# Designing a minibinder against an archaeal CBS domain-containing protein

The target is a CBS domain-containing protein from Archaea.

Target sequence: MATRPFLRKSSKAKAVGKKVREVLCGNVMQHPHSLLWTDSMATVLDVLTKHDWDHVFIVDQDGAPMGRIHAVDLLKLVAKKTVNRDVAWMHSIPAQQALTHPPMTVRATTPLLKAGALMLTHDLNQIGVVDEEGALIGVVGHNTVARVLPRFLL

Starting minibinder: HKTPLEMEKELLKKAIDILNKYGVNLDGDGSEEDDEKYYDAMEEFRNTFLKYWPEIKEYLEKHQ

Predicted complex (target, then binder):
């Protein structure tokens, strides 16, 4: 039987500060994906269809998240409001009127793995990061976790 | 064939499931008991991760 040349387990007390669960969202977050409350639904549709996002955050004039719009719920709204294939209405409806979900956010001090667990629980591809004033300052996603984990396993 | 998003989600799910299996506090609490649970869980996850690492590495290099 081969022994593991792996002394890290026997010296775990000395490895303080080198754990993946100590990585905070603020350490690894990316630029947030958001639109203003006054942006049109046409803009919302454009953003969601051009990116691999399941939702977009809608923020107020201070950058605070007001909620999010899911692509699925946007499609339901389009189906309900579109008459005779006329989608011109989308340019006249501001994003705030189409909000379908409250904001799902964490703090910059939230451990990345907790944000990951929240994403799994709520079936989200990403979750927003807010500052102490509640302004949206970042985003973390499944890709964020996937890029961070190898640093701690190799 | 899994998509890049499915691979990322699966990696996260495996990590969280194994950490939960060992009862690891995701915040940490500084106790030696919780630290030992953490390292045991990460060792199990590492063994799983290494099985899939060639595929994951290729994906990560392609989708920076």

All structures and outcomes described here are computed predictions, untested by experiment.

## Variant 1

L26D/E36D/Y38F/W53Y is a far poorer predicted binder than the starting design, which remains the template for further edits. The variant has no reliable placement on the target, so only the old contacts offer clues. Binder L26 lies against target L113 and K114, where aspartate would put a charge beside a hydrophobic side chain. Binder Y38 hydrogen-bonds to the backbone of target V20, and phenylalanine lacks its hydroxyl. Binder W53 covers target P150 and L154, while E36 has no lasting contact.

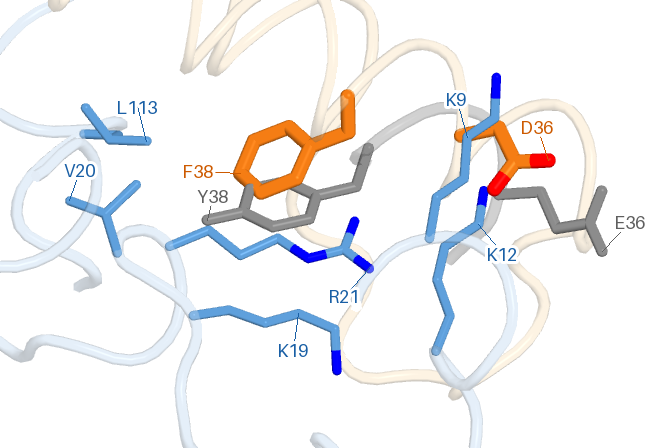
Y38F and E36D laid onto the template's pose near target K19, V20 and R21, with old side chains gray, new ones orange and target residues blue. Throughout, dashed lines are the polar contacts of just the one model drawn; the text counts only contacts that most of the models share.

## Variant 2

With I16K/E43F/L60I, predicted binding is greatly reduced. No dependable complex emerges. In the template, I16 on the binder's first helix meets a hydrophobic patch of target L113, A117 and L120, which plausibly cannot satisfy a lysine's charge. The other edits disturb contacts with target F6 and R147, respectively, and may also contribute.

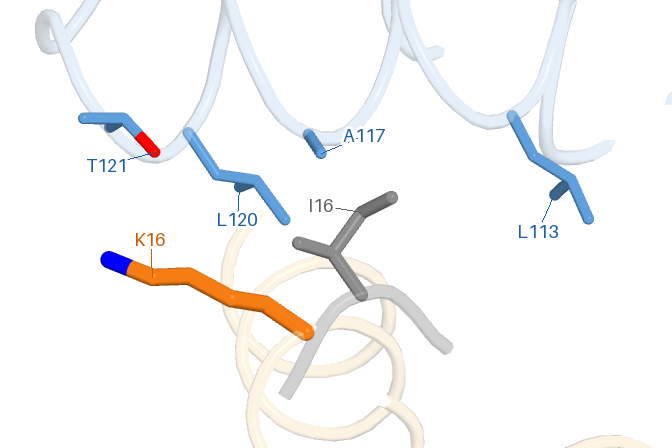
I16K beside target L113, A117 and L120.

## Variant 3

I16Y/V24Y/N25Y/E36D ranks far lower than the template. Its position on the target is unresolved. Tyrosine at binder position 16 may be too bulky for the patch around target A117. The other new tyrosines fall near target R21, which binder V24 grazes and N25 engages through a backbone hydrogen bond, so crowding is possible there too.

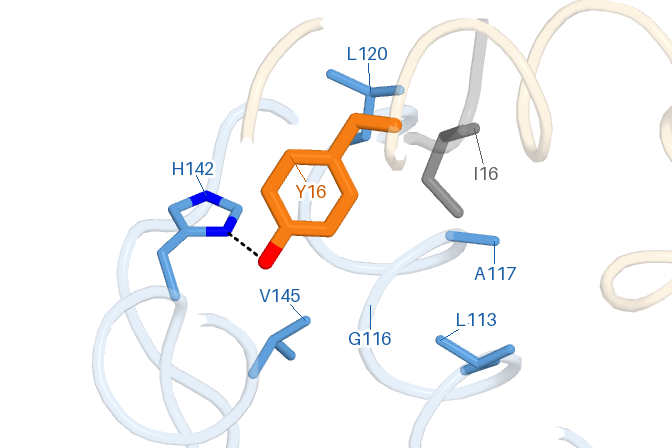
I16Y with target L113, G116, A117 and L120.

## Variant 4

E8D/L26Y/W53F/L60M is a much poorer predicted binder. With no trustworthy pose, the cause is uncertain. Aspartate shortens the binder's reach toward target H142, N143 and A146, while tyrosine adds bulk against target L113 and K114. Phenylalanine offers target P150 and L154 a smaller ring, and methionine presents a more flexible chain to target R147.

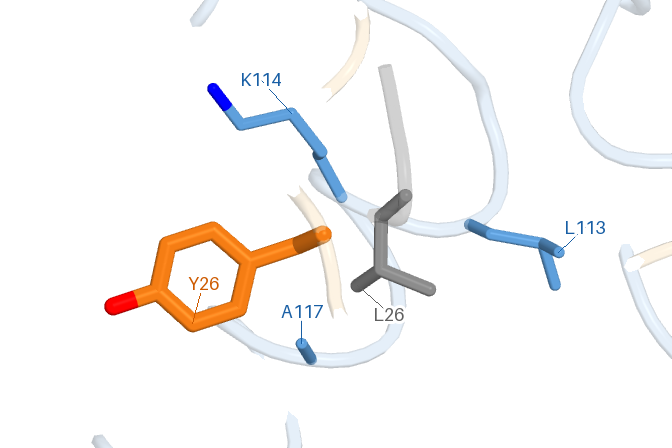
L26Y laid onto the template's pose beside target L113, K114 and A117.

## Variant 5

Y38E/Y39S improves predicted binding and becomes the template. Both edits lie on the binder's second helix. Like the tyrosine before it, E38 rests against target K19, V20 and R21 and hydrogen-bonds to the V20 backbone, but it adds a salt bridge and a backbone hydrogen bond with R21. Binder S39 replaces ring contacts with target R8 and K19 by a hydrogen bond to K19.

An acid and a small hydroxyl plausibly suit this basic stretch, although their contributions cannot be separated. The gain comes despite the loss of binder D35's salt bridge to target K19.

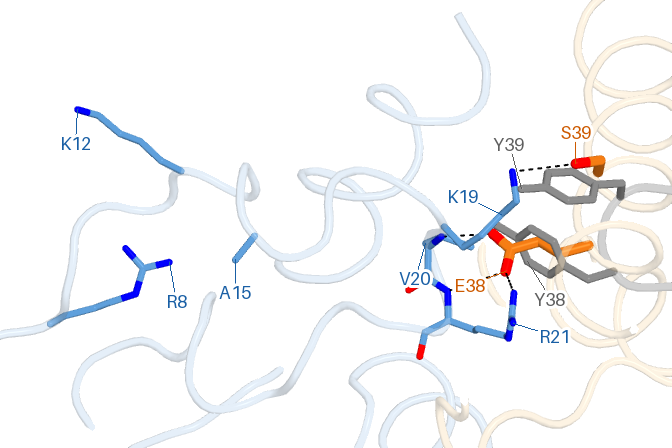
Y38E and Y39S with target R8, K19, V20 and R21.

## Variant 6

E8M/G30S/E38Y ranks higher still and is carried forward. Binder M8 touches the same target residues as the glutamate did, H142, N143 and A146, with an uncharged chain that may suit the alanine better. S30, in the binder's loop, rests on target R21, which glycine only brushed. The restored Y38 gives up the salt bridge and lies against target G17, V20 and R21.

The binder also moves, and its S39 gains a hydrogen bond to the backbone of target A13. Since tyrosine returns in a higher-ranked design, glutamate at position 38 is evidently dispensable.

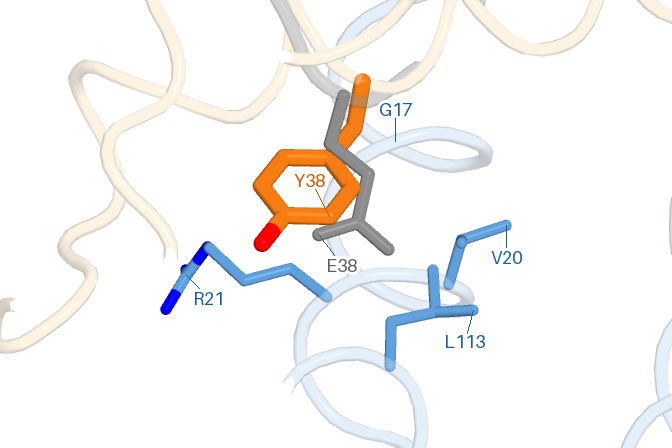
E38Y with target G17, V20 and R21, the old binder laid onto the new pose.

## Variant 7

Predicted binding falls sharply with K9M/I16L/S30T/F49W. The variant finds no convincing placement. Methionine cannot reproduce binder K9's salt bridge with target D123 or its hydrogen bond to target N125. Tryptophan may crowd target P150 and L153, which binder F49 covers. The subtler edits alter side-chain branching next to target A117 and R21.

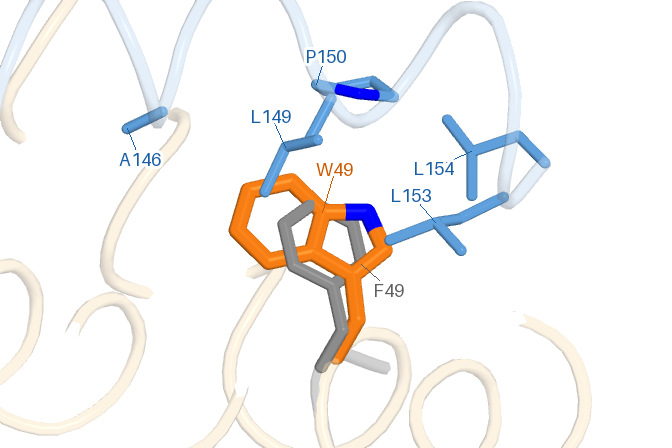
F49W laid onto the template's pose near target L149, P150 and L153.

## Variant 8

K14E/N25G/D29P/K51S is a better predicted binder and takes over as the template. None of these binder positions has a lasting target contact before or after, although G25 now grazes target K14. Glycine and proline may reshape the turn between the helices, and removing lysines may help against a basic target, but the edited residues' contacts do not explain the gain.

The binder settles into a different position. Its L11 reaches target L149, its L19 meets target G17, and its L26 leaves target L113 and gains contact with target K14.

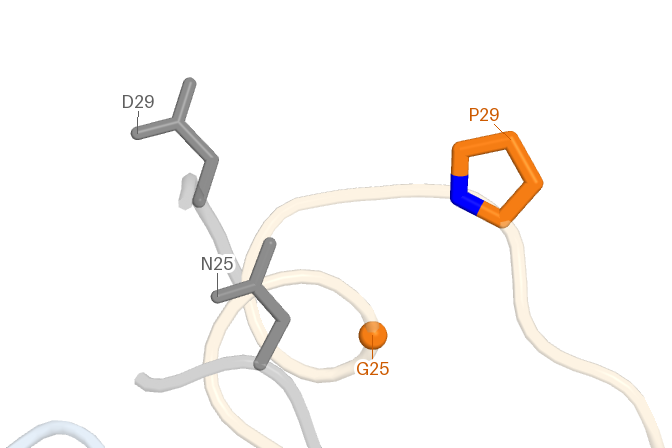
N25G and D29P, the old binder laid onto the new pose, with no target residue close enough to be drawn.

## Variant 9

L5Q/I16L/W53Y/L60F ranks far below the template. No reliable complex is predicted. Glutamine makes the contact with target N125 and H142 more polar, and leucine changes the shape presented to target A117. Tyrosine shrinks the ring over target P150, while phenylalanine enlarges the side chain against target N143, A146 and R147. Several modest misfits may add up.

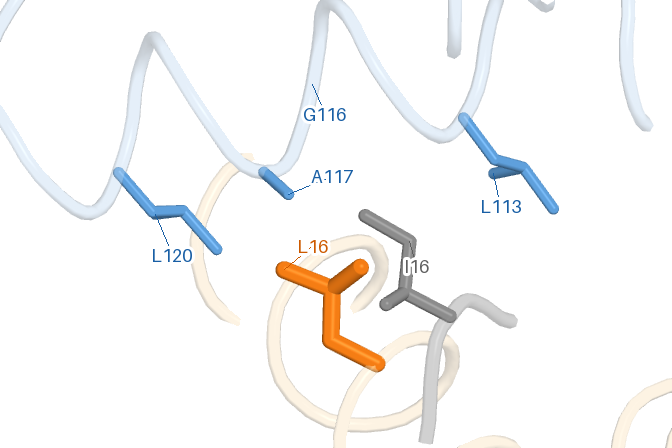
I16L near target L113, A117 and L120.

## Variant 10

For D35E/Y38F/Y59E/L60F, predicted binding is strongly reduced. The binding geometry is left uncertain. In the current template, binder Y38 hydrogen-bonds to the backbone of target A13 and G17, so its hydroxyl may be a real loss. Glutamate lengthens the acid that pairs with target K14. Binder Y59 only skims target N143, while the bulkier F60 could crowd that same region.

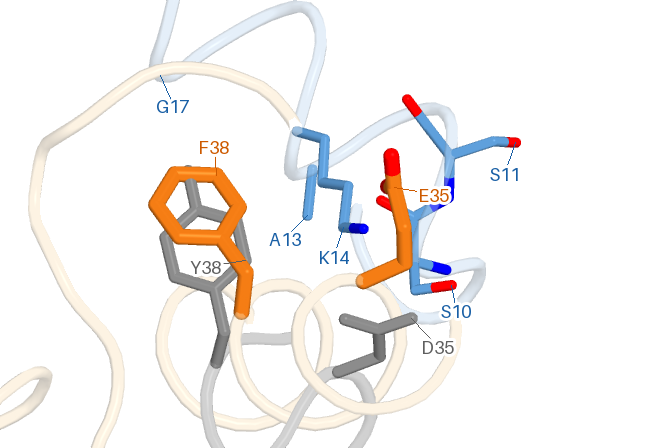
Y38F and D35E laid onto the template's pose with target A13, K14 and G17.

## Variant 11

L5H/L19F/F49V is a far poorer predicted binder. It has no well-defined pose. Binder F49 spans target L149, P150, L153 and L154, a hydrophobic surface that valine is probably too small to cover. The other edits put rings in place of leucines that fit against target N125 and H142, and against target G17 and R21.

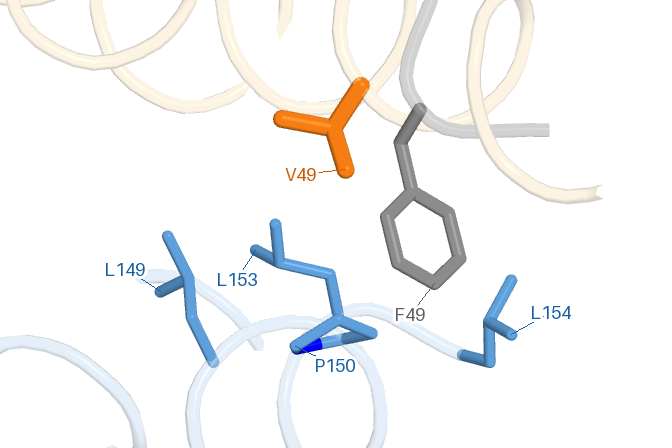
F49V facing target L149, P150, L153 and L154.

## Variant 12

M42Y/L60I ranks much lower. Binder M42 sits against target L7 and A13, whereas Y42 meets target G17 and R21 in a displaced complex. Binder I60 keeps target R147 but loses the leucine's contacts with N143 and A146. Binder L19 and L26 both leave target G17, and a new salt bridge from binder D27 to target K114 does not compensate. The rigid ring may fit poorly where methionine could bend, though neither edit is tested alone.

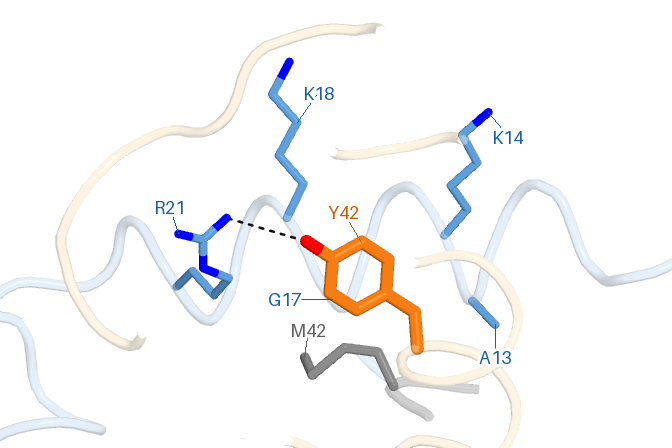
M42Y with target A13, G17 and R21, the old binder laid onto the new pose.

## Variant 13

D35E/E43I/F45V/W53I reduces predicted binding severely. The variant cannot be placed with confidence. Binder E43 hydrogen-bonds to the backbone of target F6 and L7, which an isoleucine side chain cannot do. The edits at 45 and 53 remove aromatic cover from target L149, L153 and P150, and the acid paired with target K14 is again lengthened.

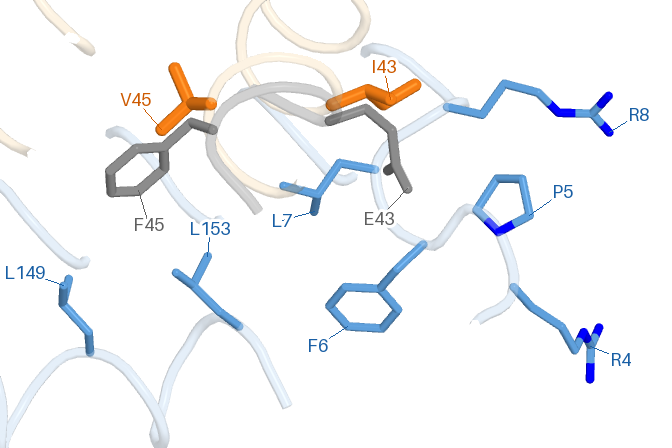
E43I and F45V laid onto the template's pose near target F6, L7, L149 and L153.

## Variant 14

K21E/P29N/S39Y is a poorer predicted binder than the template. Binder positions 21 and 29 make no persistent target contact in either form. Binder S39 hydrogen-bonds to the backbone of target L7 and R8, while Y39 loses those bonds and leans on target S10, A13 and K14. Contacts from binder L11 to target L149 and from binder M42 to target A13 also disappear. Serine's small size probably lets this helix approach the target's backbone closely.

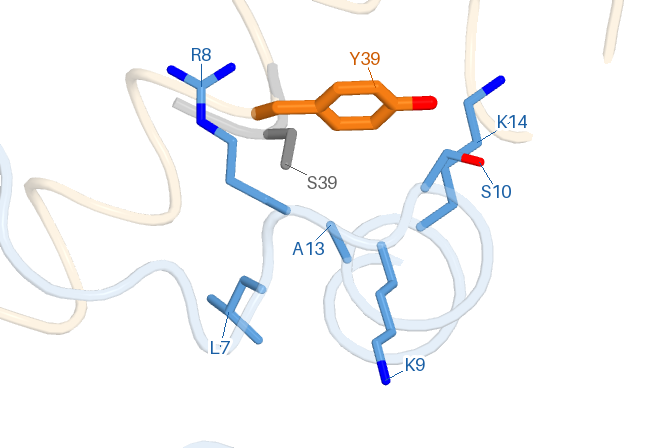
S39Y with target L7, R8, S10, A13 and K14.

## Variant 15

P29N/S39Y ranks far lower than the template. Y39 again forfeits the serine's hydrogen bonds, this time touching target K9 and A13, and N29 makes no steady contact. The binder moves, separating its L5, L11 and L19 from target N125, L149 and G17, respectively. The previous variant differs only by K21E, so that edit appears to soften the loss, perhaps through overall charge, since no direct contact explains it.

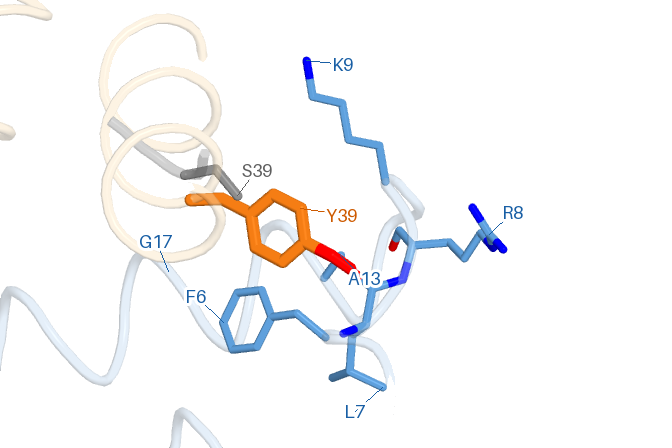
S39Y near target L7, R8, K9 and A13, the old binder laid onto the new pose.

## Variant 16

Predicted binding is much reduced by K9V/L19Q/F45I/L60F. No credible pose results. Valine removes the charge that pairs with target D123, and glutamine puts a polar group where binder L19 lies against target G17 and R21. Isoleucine offers less surface to target L149 and L153, while phenylalanine again adds bulk near target A146. Any of these could contribute.

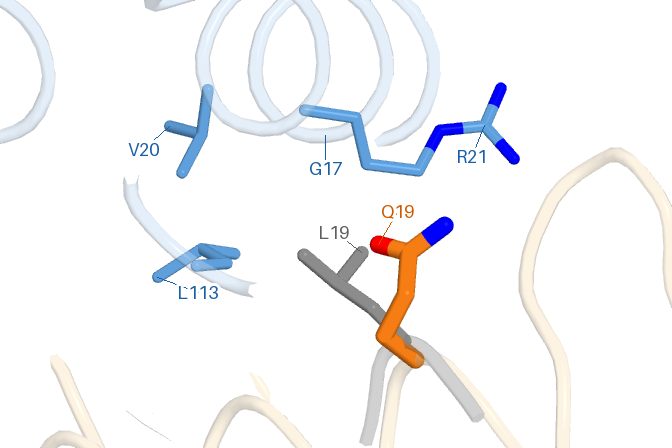
L19Q laid onto the template's pose beside target G17, V20 and R21.

## Variant 17

L19H/M42Y/R46W is a much poorer predicted binder. Its placement is unreliable. Binder R46 links distant parts of the target's sequence, hydrogen-bonding to the backbone of R4 and L153 while lying along F6, L7 and L153. Tryptophan is unlikely to match that reach and bonding pattern. The other edits introduce rings near target G17 and A13, where room may be limited.

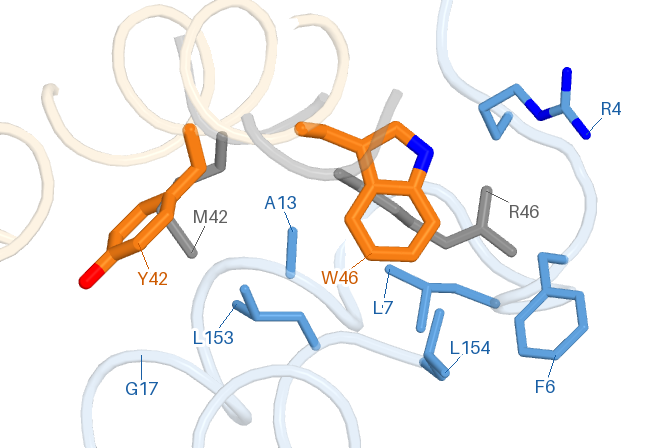
R46W and M42Y with target R4, F6, L7, A13 and L153.

## Variant 18

L19F/R46E ranks far beneath the template. Again there is no dependable complex to inspect. Glutamate might seem a good partner for target R4, but binder R46 bonds to that residue's backbone, and a carboxylate cannot replace arginine as a hydrogen-bond donor. The larger ring at binder position 19, facing target G17 and R21, may share responsibility.

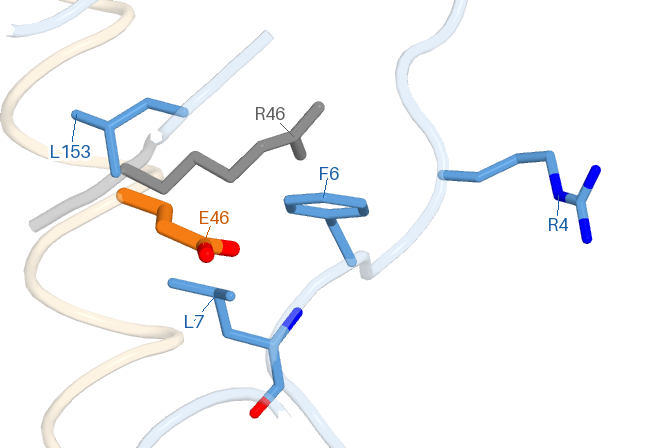
R46E laid onto the template's pose with target R4, F6, L7 and L153.

## Variant 19

With L12V/Y38D/E43I, predicted binding drops steeply. Binder V12 keeps target G116 and L120 and picks up A117, but loses the leucine's contact with V145. Binder D38 forms a salt bridge with target R21 in place of the tyrosine's backbone hydrogen bonds to target A13 and G17. Binder I43 only brushes target L7, R8 and K9, without the glutamate's hydrogen bonds. The binder is displaced, and its new bonds to target R21 apparently fail to offset the lost fit.

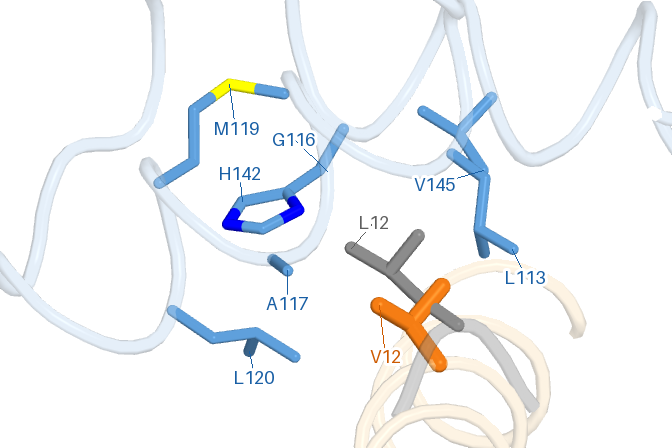
L12V among target G116, A117, L120 and V145.

## The final design

Variant 8 is the best overall. It ranks far higher than the starting design, has a confidently predicted interface, and carries E8M/K14E/N25G/D29P/G30S/Y39S/K51S.

Final sequence: HKTPLEMMKELLKEAIDILNKYGVGLDGPSSEEDDEKYSDAMEEFRNTFLSYWPEIKEYLEKHQ

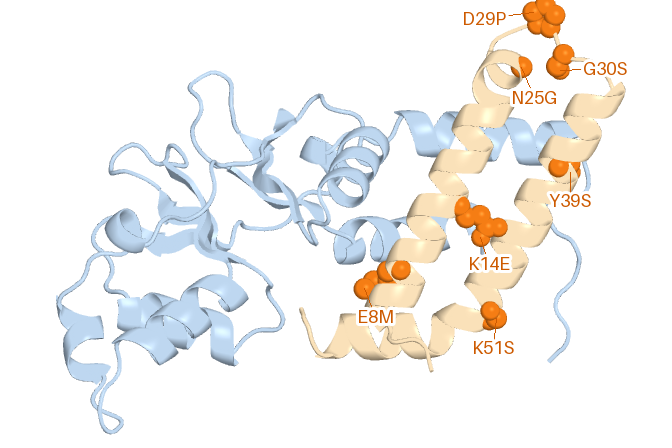
The final complex, with the target pale blue, the binder pale orange and side chains that differ from the start shown as orange spheres.

## What this target wants from a binder

The predictions favor two helices that combine hydrophobic cover with well-placed polar groups. Because edits always came in groups, each positional preference is an inference.

On the first helix, they favor nonpolar side chains of moderate size: binder L5 and M8 by target H142, L12 against target G116, L120 and V145, I16 at target A117, and L19 and L26 over target G17. Binder K9 supplies a positive charge for target D123. On the second helix, the aromatic F45, F49 and W53 cover target L149, P150, L153 and L154, flexible M42 fits against target L7 and A13, and L60 meets target N143, A146 and R147.

The target's N-terminal region favors partners for both its charges and its backbone. Binder D27 and D35 pair with target R21 and K14, respectively, and binder S30 hydrogen-bonds to the latter. Binder Y38, S39, E43 and R46 bond to the target's backbone, calling for a long hydroxyl-bearing ring, a small hydroxyl, an acid and a long donor, in that order.

The predictions argue against shrinking the aromatic side chains, adding rings at binder positions 16, 19, 39, 42 or 60, placing charge on the hydrophobic patch, and giving up backbone hydrogen bonds for an extra salt bridge. Even conservative interface edits appear in variants with large predicted losses, whereas the connecting loop and positions with little target contact offer room for predicted gains.